Researcher: The target is the UPF0102 protein BN977_05528 from Actinomycetota, possibly just one domain of it. Its site spans a helix, a strand and nearby loops.

The target sequence: METWSRAEIGALGERLAVEHLQSLGLRVLQRNWRCRYGELDVIAAEGATVVFVEVKTRTSDAFGGVAQAVSPVKVRRLRRLAGLWLAQQDRSWAGVRIDVIGVRIGRTRVPELAHLRGVG

The starting nanobody: QLQLVESGGGLVQAGGSLRLSCTASGSLGNAGWFRQGPGKEREFVAVILGISGSTYYVDSVKGRFTISRDNAKNTLYLQMNSLKSEDTAVYYCAATSYSDLYTSYWGKGTRVTVSS

Modeller: Every structure and outcome here is computed, and none is measured. Numbering runs sequentially along each chain, without an antibody scheme. The binder meets the target's helix from Leu12 to Ser23, its loop from Arg107 to Pro111, and its strand from Glu112 to Ala114.

Researcher: The first trial is Ala94→Tyr/Ala95→Ile. Both binder alanines graze target Val110.

Modeller: The pair is predicted to weaken binding, and no reliable pose emerges. There may be too little room for the added bulk.

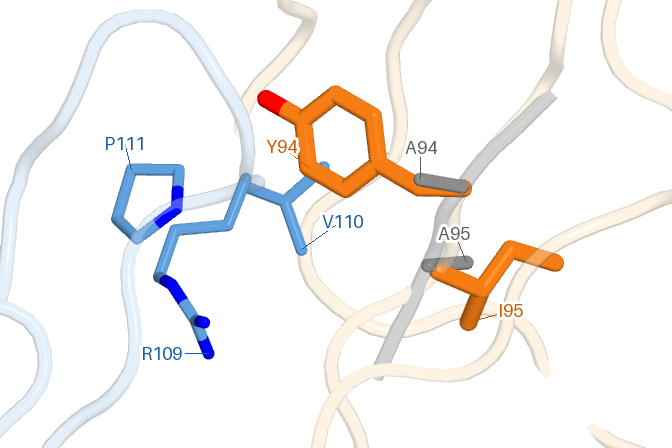
Ala94→Tyr/Ala95→Ile overlaid on the earlier pose, with old side chains gray, new ones orange, and target Arg109, Val110 and Pro111 blue. The close-ups each come from a single predicted structure, whose polar contacts are dashed; some don't hold up in repeat predictions, and the text doesn't count them.

Researcher: What about Asn30→Asp/Ser54→Asn? Asn30 brushes target Leu16, Val110 and Pro111, and Ser54 brushes target Glu19.

Modeller: It comes out far behind in the prediction, with its placement uncertain. A charge beside that nonpolar patch may be costly, though neither substitution is isolated.

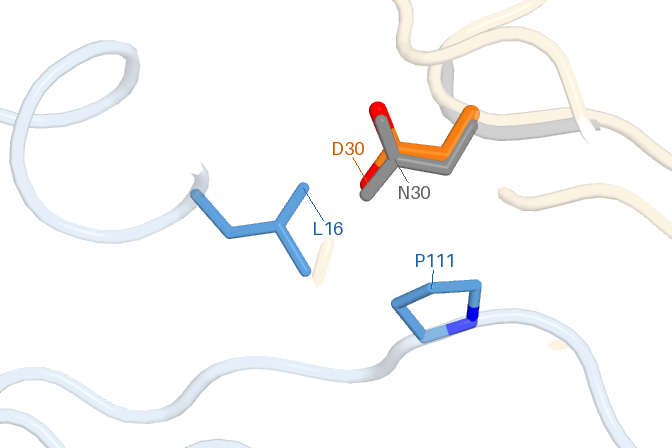
Asn30→Asp overlaid on the earlier pose, near target Leu16 and Pro111.

Researcher: And Ile51→Pro/Thr96→Glu? Ile51 rests against target Ser23, while Thr96 skims target Val110, Pro111 and Glu112.

Modeller: This is predicted to destabilize the complex, leaving no trustworthy pose. Proline may distort the binder's loop, or glutamate may repel target Glu112.

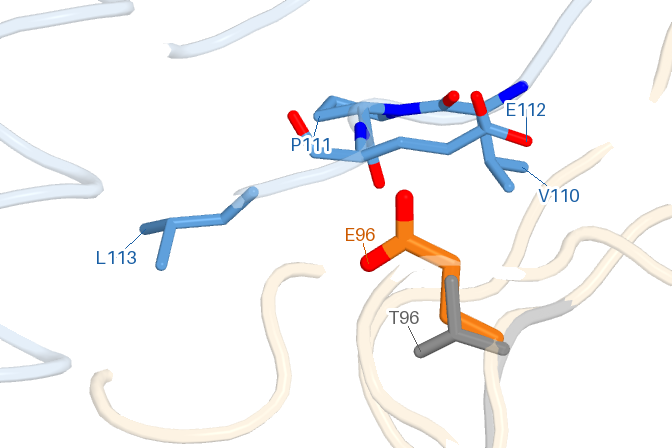
Thr96→Glu overlaid on the earlier pose, beside target Val110 through Leu113.

Researcher: Tyr102→Ala removes a ring lying against target Phe63 and Ala114. What happens?

Modeller: The variant is predicted to bind more tightly and becomes the best design so far. Ala102 still touches target Ala114 and gains a backbone hydrogen bond with target Leu113, although binder Ser52 loses its packing against target Glu19. The smaller side chain probably lets the two backbones approach.

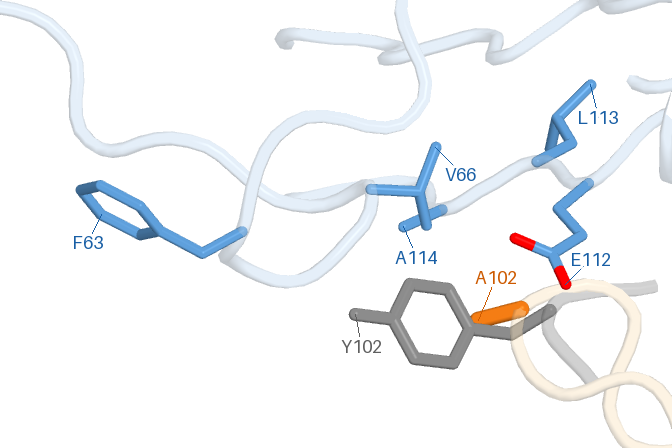
Tyr102→Ala with target Phe63, Leu113 and Ala114.

Researcher: With Ala102 kept, what of Thr96→Asp/Leu101→His? Thr96 skims target Val110 through Glu112, and Leu101 meets target Leu113 through packing and a backbone hydrogen bond.

Modeller: Binding is predicted to weaken sharply, and the pose is unresolved. An acid near target Glu112 is again a suspect, but histidine may contribute.

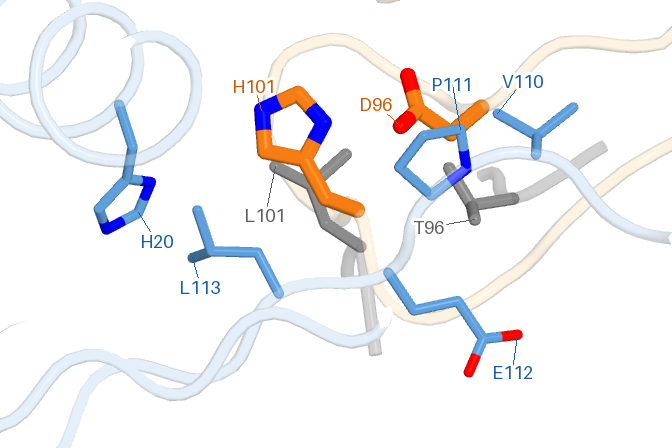
Thr96→Asp/Leu101→His with target His20, Glu112 and Leu113.

Researcher: Thr96→Glu/Ala102→Pro changes the same lightly touching threonine, plus the alanine bonded to target Leu113.

Modeller: That falls far behind in the prediction, without a dependable pose. Proline has no amide hydrogen to donate, so it may disrupt the backbone pairing, on top of any repulsion from glutamate.

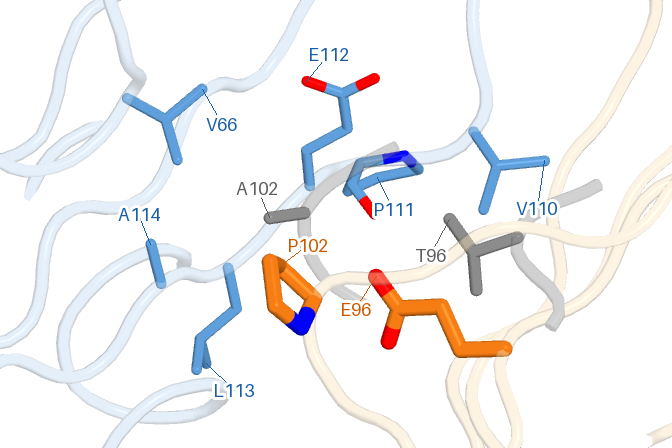
Thr96→Glu/Ala102→Pro with target Val110 through Ala114.

Researcher: How does Ala31→Phe/Gly32→Leu fare? Both old residues only just reach target Val110.

Modeller: Predicted binding is about unchanged, so neither is kept. The pose shifts, with Leu32 against target Pro111 and Phe31 finding no steady partner. Binder Glu43 gains a salt bridge to target Arg107, while binder Asn30 loses its hydrogen bond to target Pro111 and binder Leu49 leaves target Leu16. Such gains and losses may cancel.

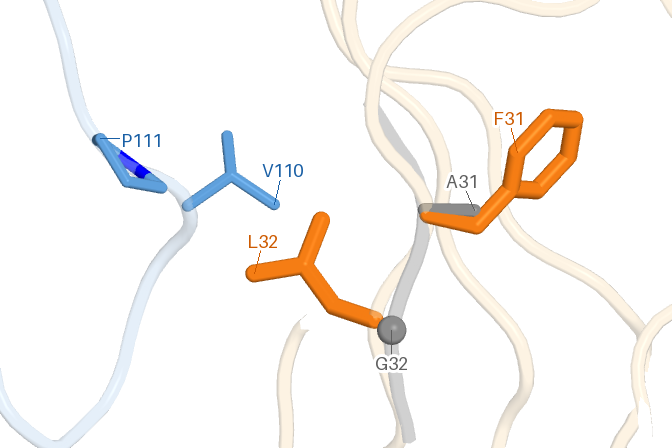
Ala31→Phe/Gly32→Leu near target Val110 and Pro111, with the old binder overlaid on the new pose.

Researcher: Next is Ser104→Asp. The serine nestles against target Glu112 and hydrogen-bonds to it through both backbone and side chain.

Modeller: It is predicted to destabilize the complex greatly, and no credible pose remains. Two carboxylates probably repel where a hydroxyl could donate a hydrogen bond.

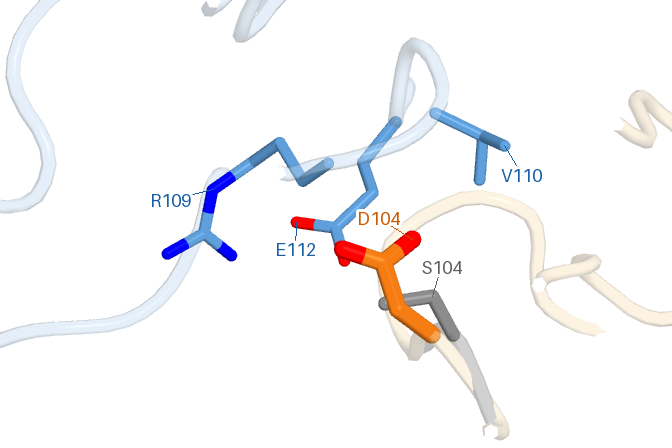
Ser104→Asp overlaid on the earlier pose, with target Arg109, Val110 and Glu112.

Researcher: What about Asn30→Val/Ile51→Asn? Asn30 hydrogen-bonds to the backbone of target Pro111, and Ile51 leans on target Glu19 and Ser23.

Modeller: The variant is predicted to bind more weakly. Val30 contacts target Leu16 and Pro111 but cannot make that bond, and Asn51 hardly reaches target Glu19. Either loss could outweigh the new packing.

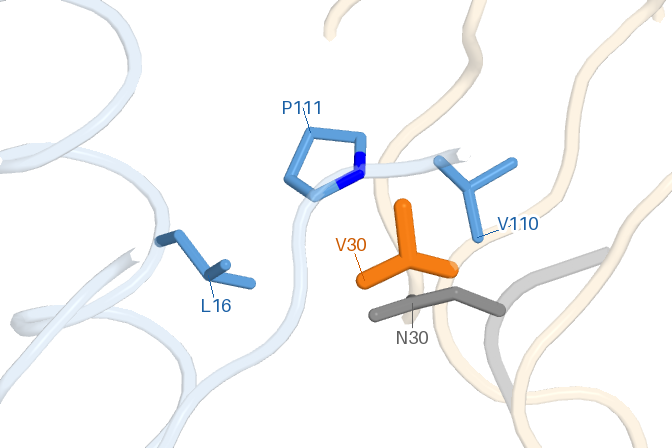
Asn30→Val with target Leu16, Val110 and Pro111.

Researcher: And Tyr56→Met/Ala102→Arg? Tyr56 touches target Leu12 and hydrogen-bonds to target Arg15, while Ala102 holds target Leu113 and Ala114.

Modeller: The prediction puts it far behind and cannot place it reliably. Arginine may crowd the strand, consistent with alanine beating tyrosine there, but methionine's share is unknown.

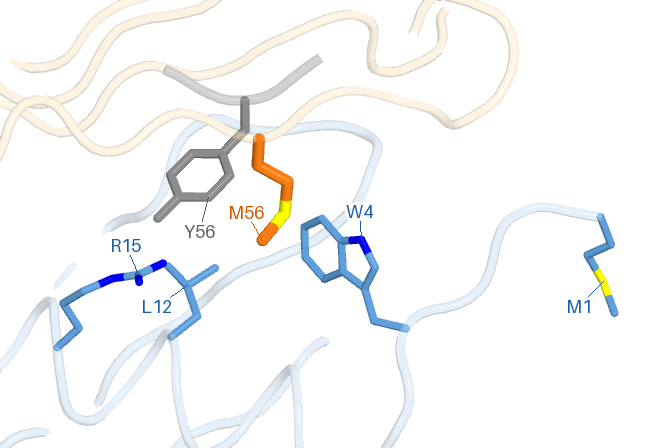
Tyr56→Met with target Trp4, Leu12 and Arg15.

Researcher: In Ala31→Met/Ala102→Pro, the first alanine grazes target Val110 and the second pairs with target Leu113.

Modeller: Much weaker binding is predicted, with no settled pose. Proline at 102 now features in two large setbacks, suggesting it spoils the pairing, though it never appears alone.

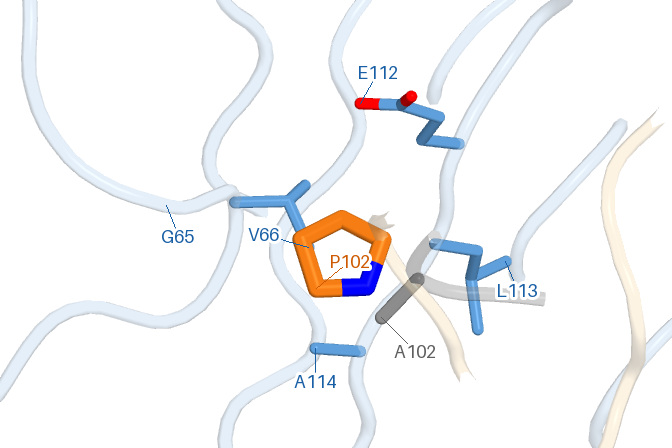
Ala102→Pro overlaid on the earlier pose, near target Glu112 through Ala114.

Researcher: Tyr56→Leu/Leu101→Lys replaces the tyrosine on target Leu12 and Arg15, and the leucine on target Leu113.

Modeller: It comes out behind in the prediction. Leu56 contacts target Trp4 and Leu12 without bonding to Arg15, and Lys101 keeps the backbone bond but loses its packing. Losing the aromatic ring or adding a charge could be responsible.

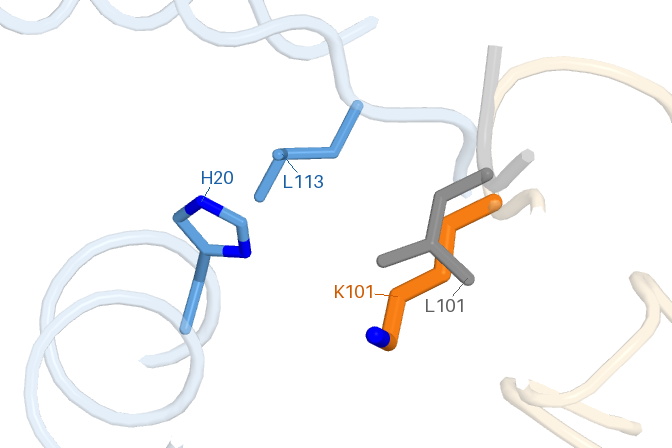
Leu101→Lys with target His20 and Leu113.

Researcher: What does Ser54→Asp/Tyr98→Arg do? Neither old residue has a steady target contact now.

Modeller: Together they are predicted to stabilize the complex, and both carry forward. Asp54 forms a salt bridge with target Arg15, though it also lies near the like-charged target Glu19. Arg98 finds no lasting partner. The bridge is a plausible reason, but an indirect effect of Arg98 remains possible.

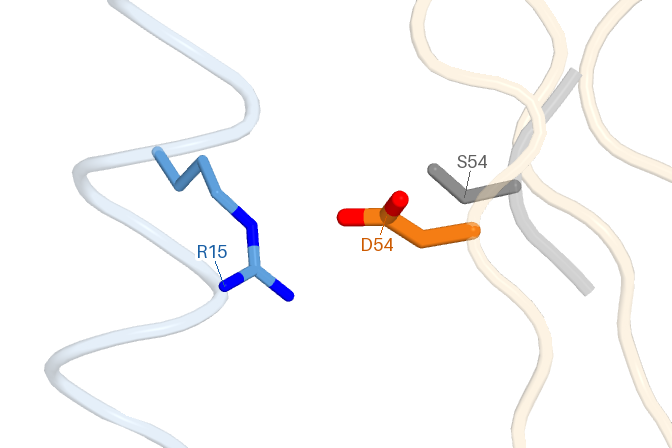
Ser54→Asp with target Arg15.

Researcher: And Tyr56→Trp/Leu101→Pro? Tyr56 lies on target Trp4 and Leu12 and bonds to Arg15, while Leu101 still packs and pairs with target Leu113.

Modeller: This comes out ahead in the prediction and becomes the best design so far. Trp56 keeps both packing partners without the hydrogen bond. Pro101 retains the backbone bond, presumably through its carbonyl. The broader ring may cover the nonpolar patch better, or proline may stiffen the loop usefully.

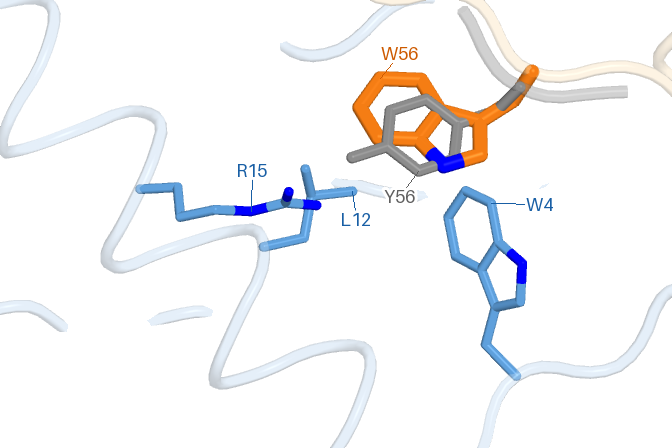
Tyr56→Trp with target Trp4, Leu12 and Arg15.

Researcher: Asn30→Met/Ile51→His replaces the asparagine bonded to target Pro111 and the isoleucine against target Glu19.

Modeller: It is predicted to weaken binding greatly, and the pose is uncertain. Methionine, like valine, cannot donate asparagine's side-chain hydrogen bond, and histidine may fit poorly against the helix.

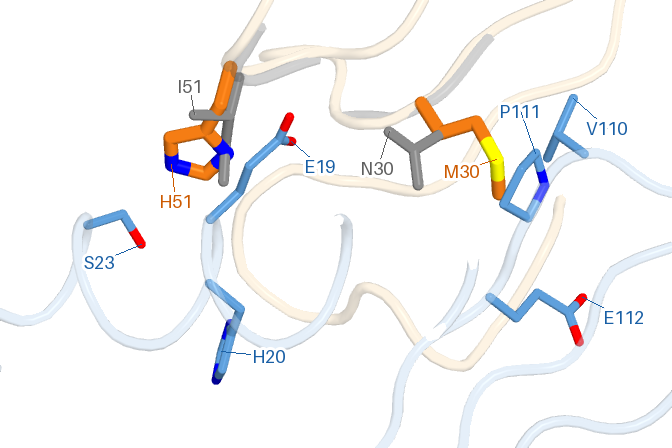
Asn30→Met/Ile51→His overlaid on the earlier pose, with target Glu19, Ser23 and Pro111.

Researcher: What of Ile51→Pro/Trp56→Tyr? Ile51 sits on target Glu19, and Trp56 on target Trp4 and Leu12.

Modeller: That lands far behind in the prediction. Tyr56 regains its bond to target Arg15, but Pro51 scarcely meets target Glu19. Lost packing at 51, the smaller ring, or both may explain it.

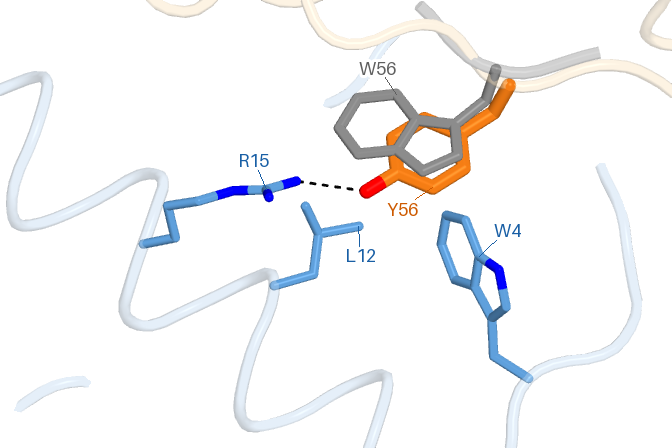
Trp56→Tyr with target Trp4, Leu12 and Arg15.

Researcher: Ser52→Gly removes a serine that hydrogen-bonds to target Glu19.

Modeller: The variant is predicted to bind far more weakly. Gly52 has no steady contact, and binder Asn30 loses its packing against target Pro111. The hydroxyl probably anchors this loop, and glycine's flexibility may add to the cost.

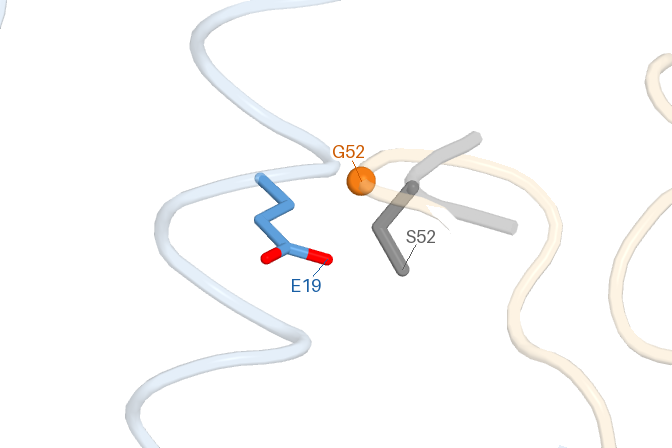
Ser52→Gly with target Glu19.

Researcher: How about Trp56→Tyr/Ser104→Ala? Trp56 covers target Trp4 and Leu12, and Ser104 bonds to target Glu112.

Modeller: The pair is predicted to destabilize the complex severely. Tyr56 bonds to target Arg15 and keeps Leu12 but leaves Trp4. Ala104 retains the packing and backbone bond but loses the side-chain bond. The missing hydroxyl may matter, though the ring change clouds that reading.

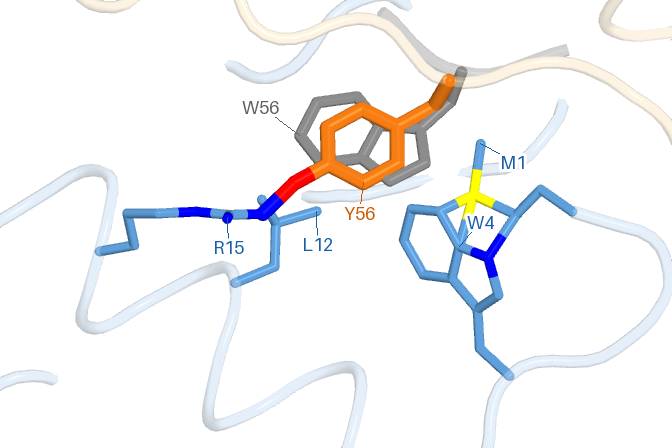
Trp56→Tyr with target Met1, Trp4, Leu12 and Arg15.

Researcher: And Leu49→Trp/Ile51→Ser? Leu49 rests on target Leu16, and Ile51 on target Glu19.

Modeller: It comes out far behind in the prediction, with no convincing pose. Tryptophan may be too large against the helix, while serine offers little packing surface.

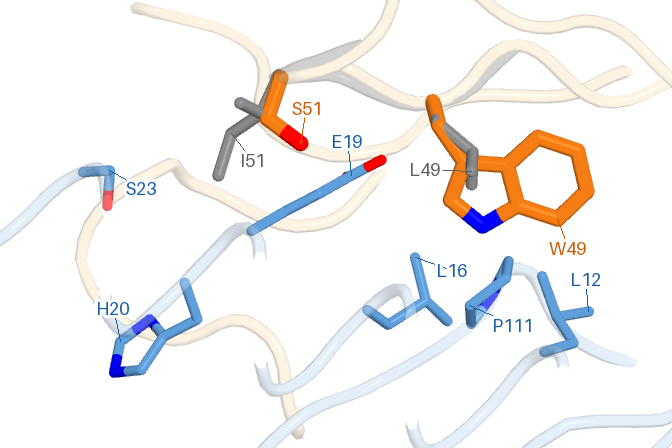
Leu49→Trp/Ile51→Ser overlaid on the earlier pose, with target Leu16, Glu19 and Ser23.

Researcher: Which design is best overall?

Modeller: The one carrying Ser54→Asp/Tyr56→Trp/Tyr98→Arg/Leu101→Pro/Tyr102→Ala. It is predicted to bind far more tightly than the start, with moderate confidence in its interface.

Its sequence: QLQLVESGGGLVQAGGSLRLSCTASGSLGNAGWFRQGPGKEREFVAVILGISGDTWYVDSVKGRFTISRDNAKNTLYLQMNSLKSEDTAVYYCAATSRSDPATSYWGKGTRVTVSS

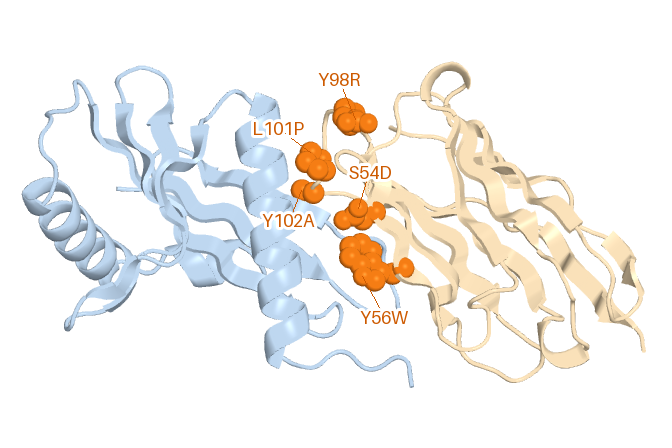
The final complex, with the target pale blue, the binder pale orange, and side chains changed from the start as orange spheres.

Researcher: So what does this target want from a binder?

Modeller: Along the strand, the predictions favor backbone pairing with target Leu113 from binder Pro101 and a small Ala102, plus a serine at 104 for target Glu112. On the target's loop, they favor binder Asn30 bonding to Pro111, supported by the binder's untested Phe34, Phe44, Val47 and Trp106.

Around the helix, they favor aliphatic side chains at binder 49 and 51, a hydroxyl at 52 for target Glu19, and a broad aromatic ring at 56 over target Trp4 and Leu12. Binder Asp54 is less certain, since its salt bridge is absent from the final model while target Glu19 stays close.

They disfavor acids at binder 96 or 104, glycine at 52, and bulk or proline at 102. The lessons at 52, 102 and 104 are firmest, because only those positions have substitutions made alone.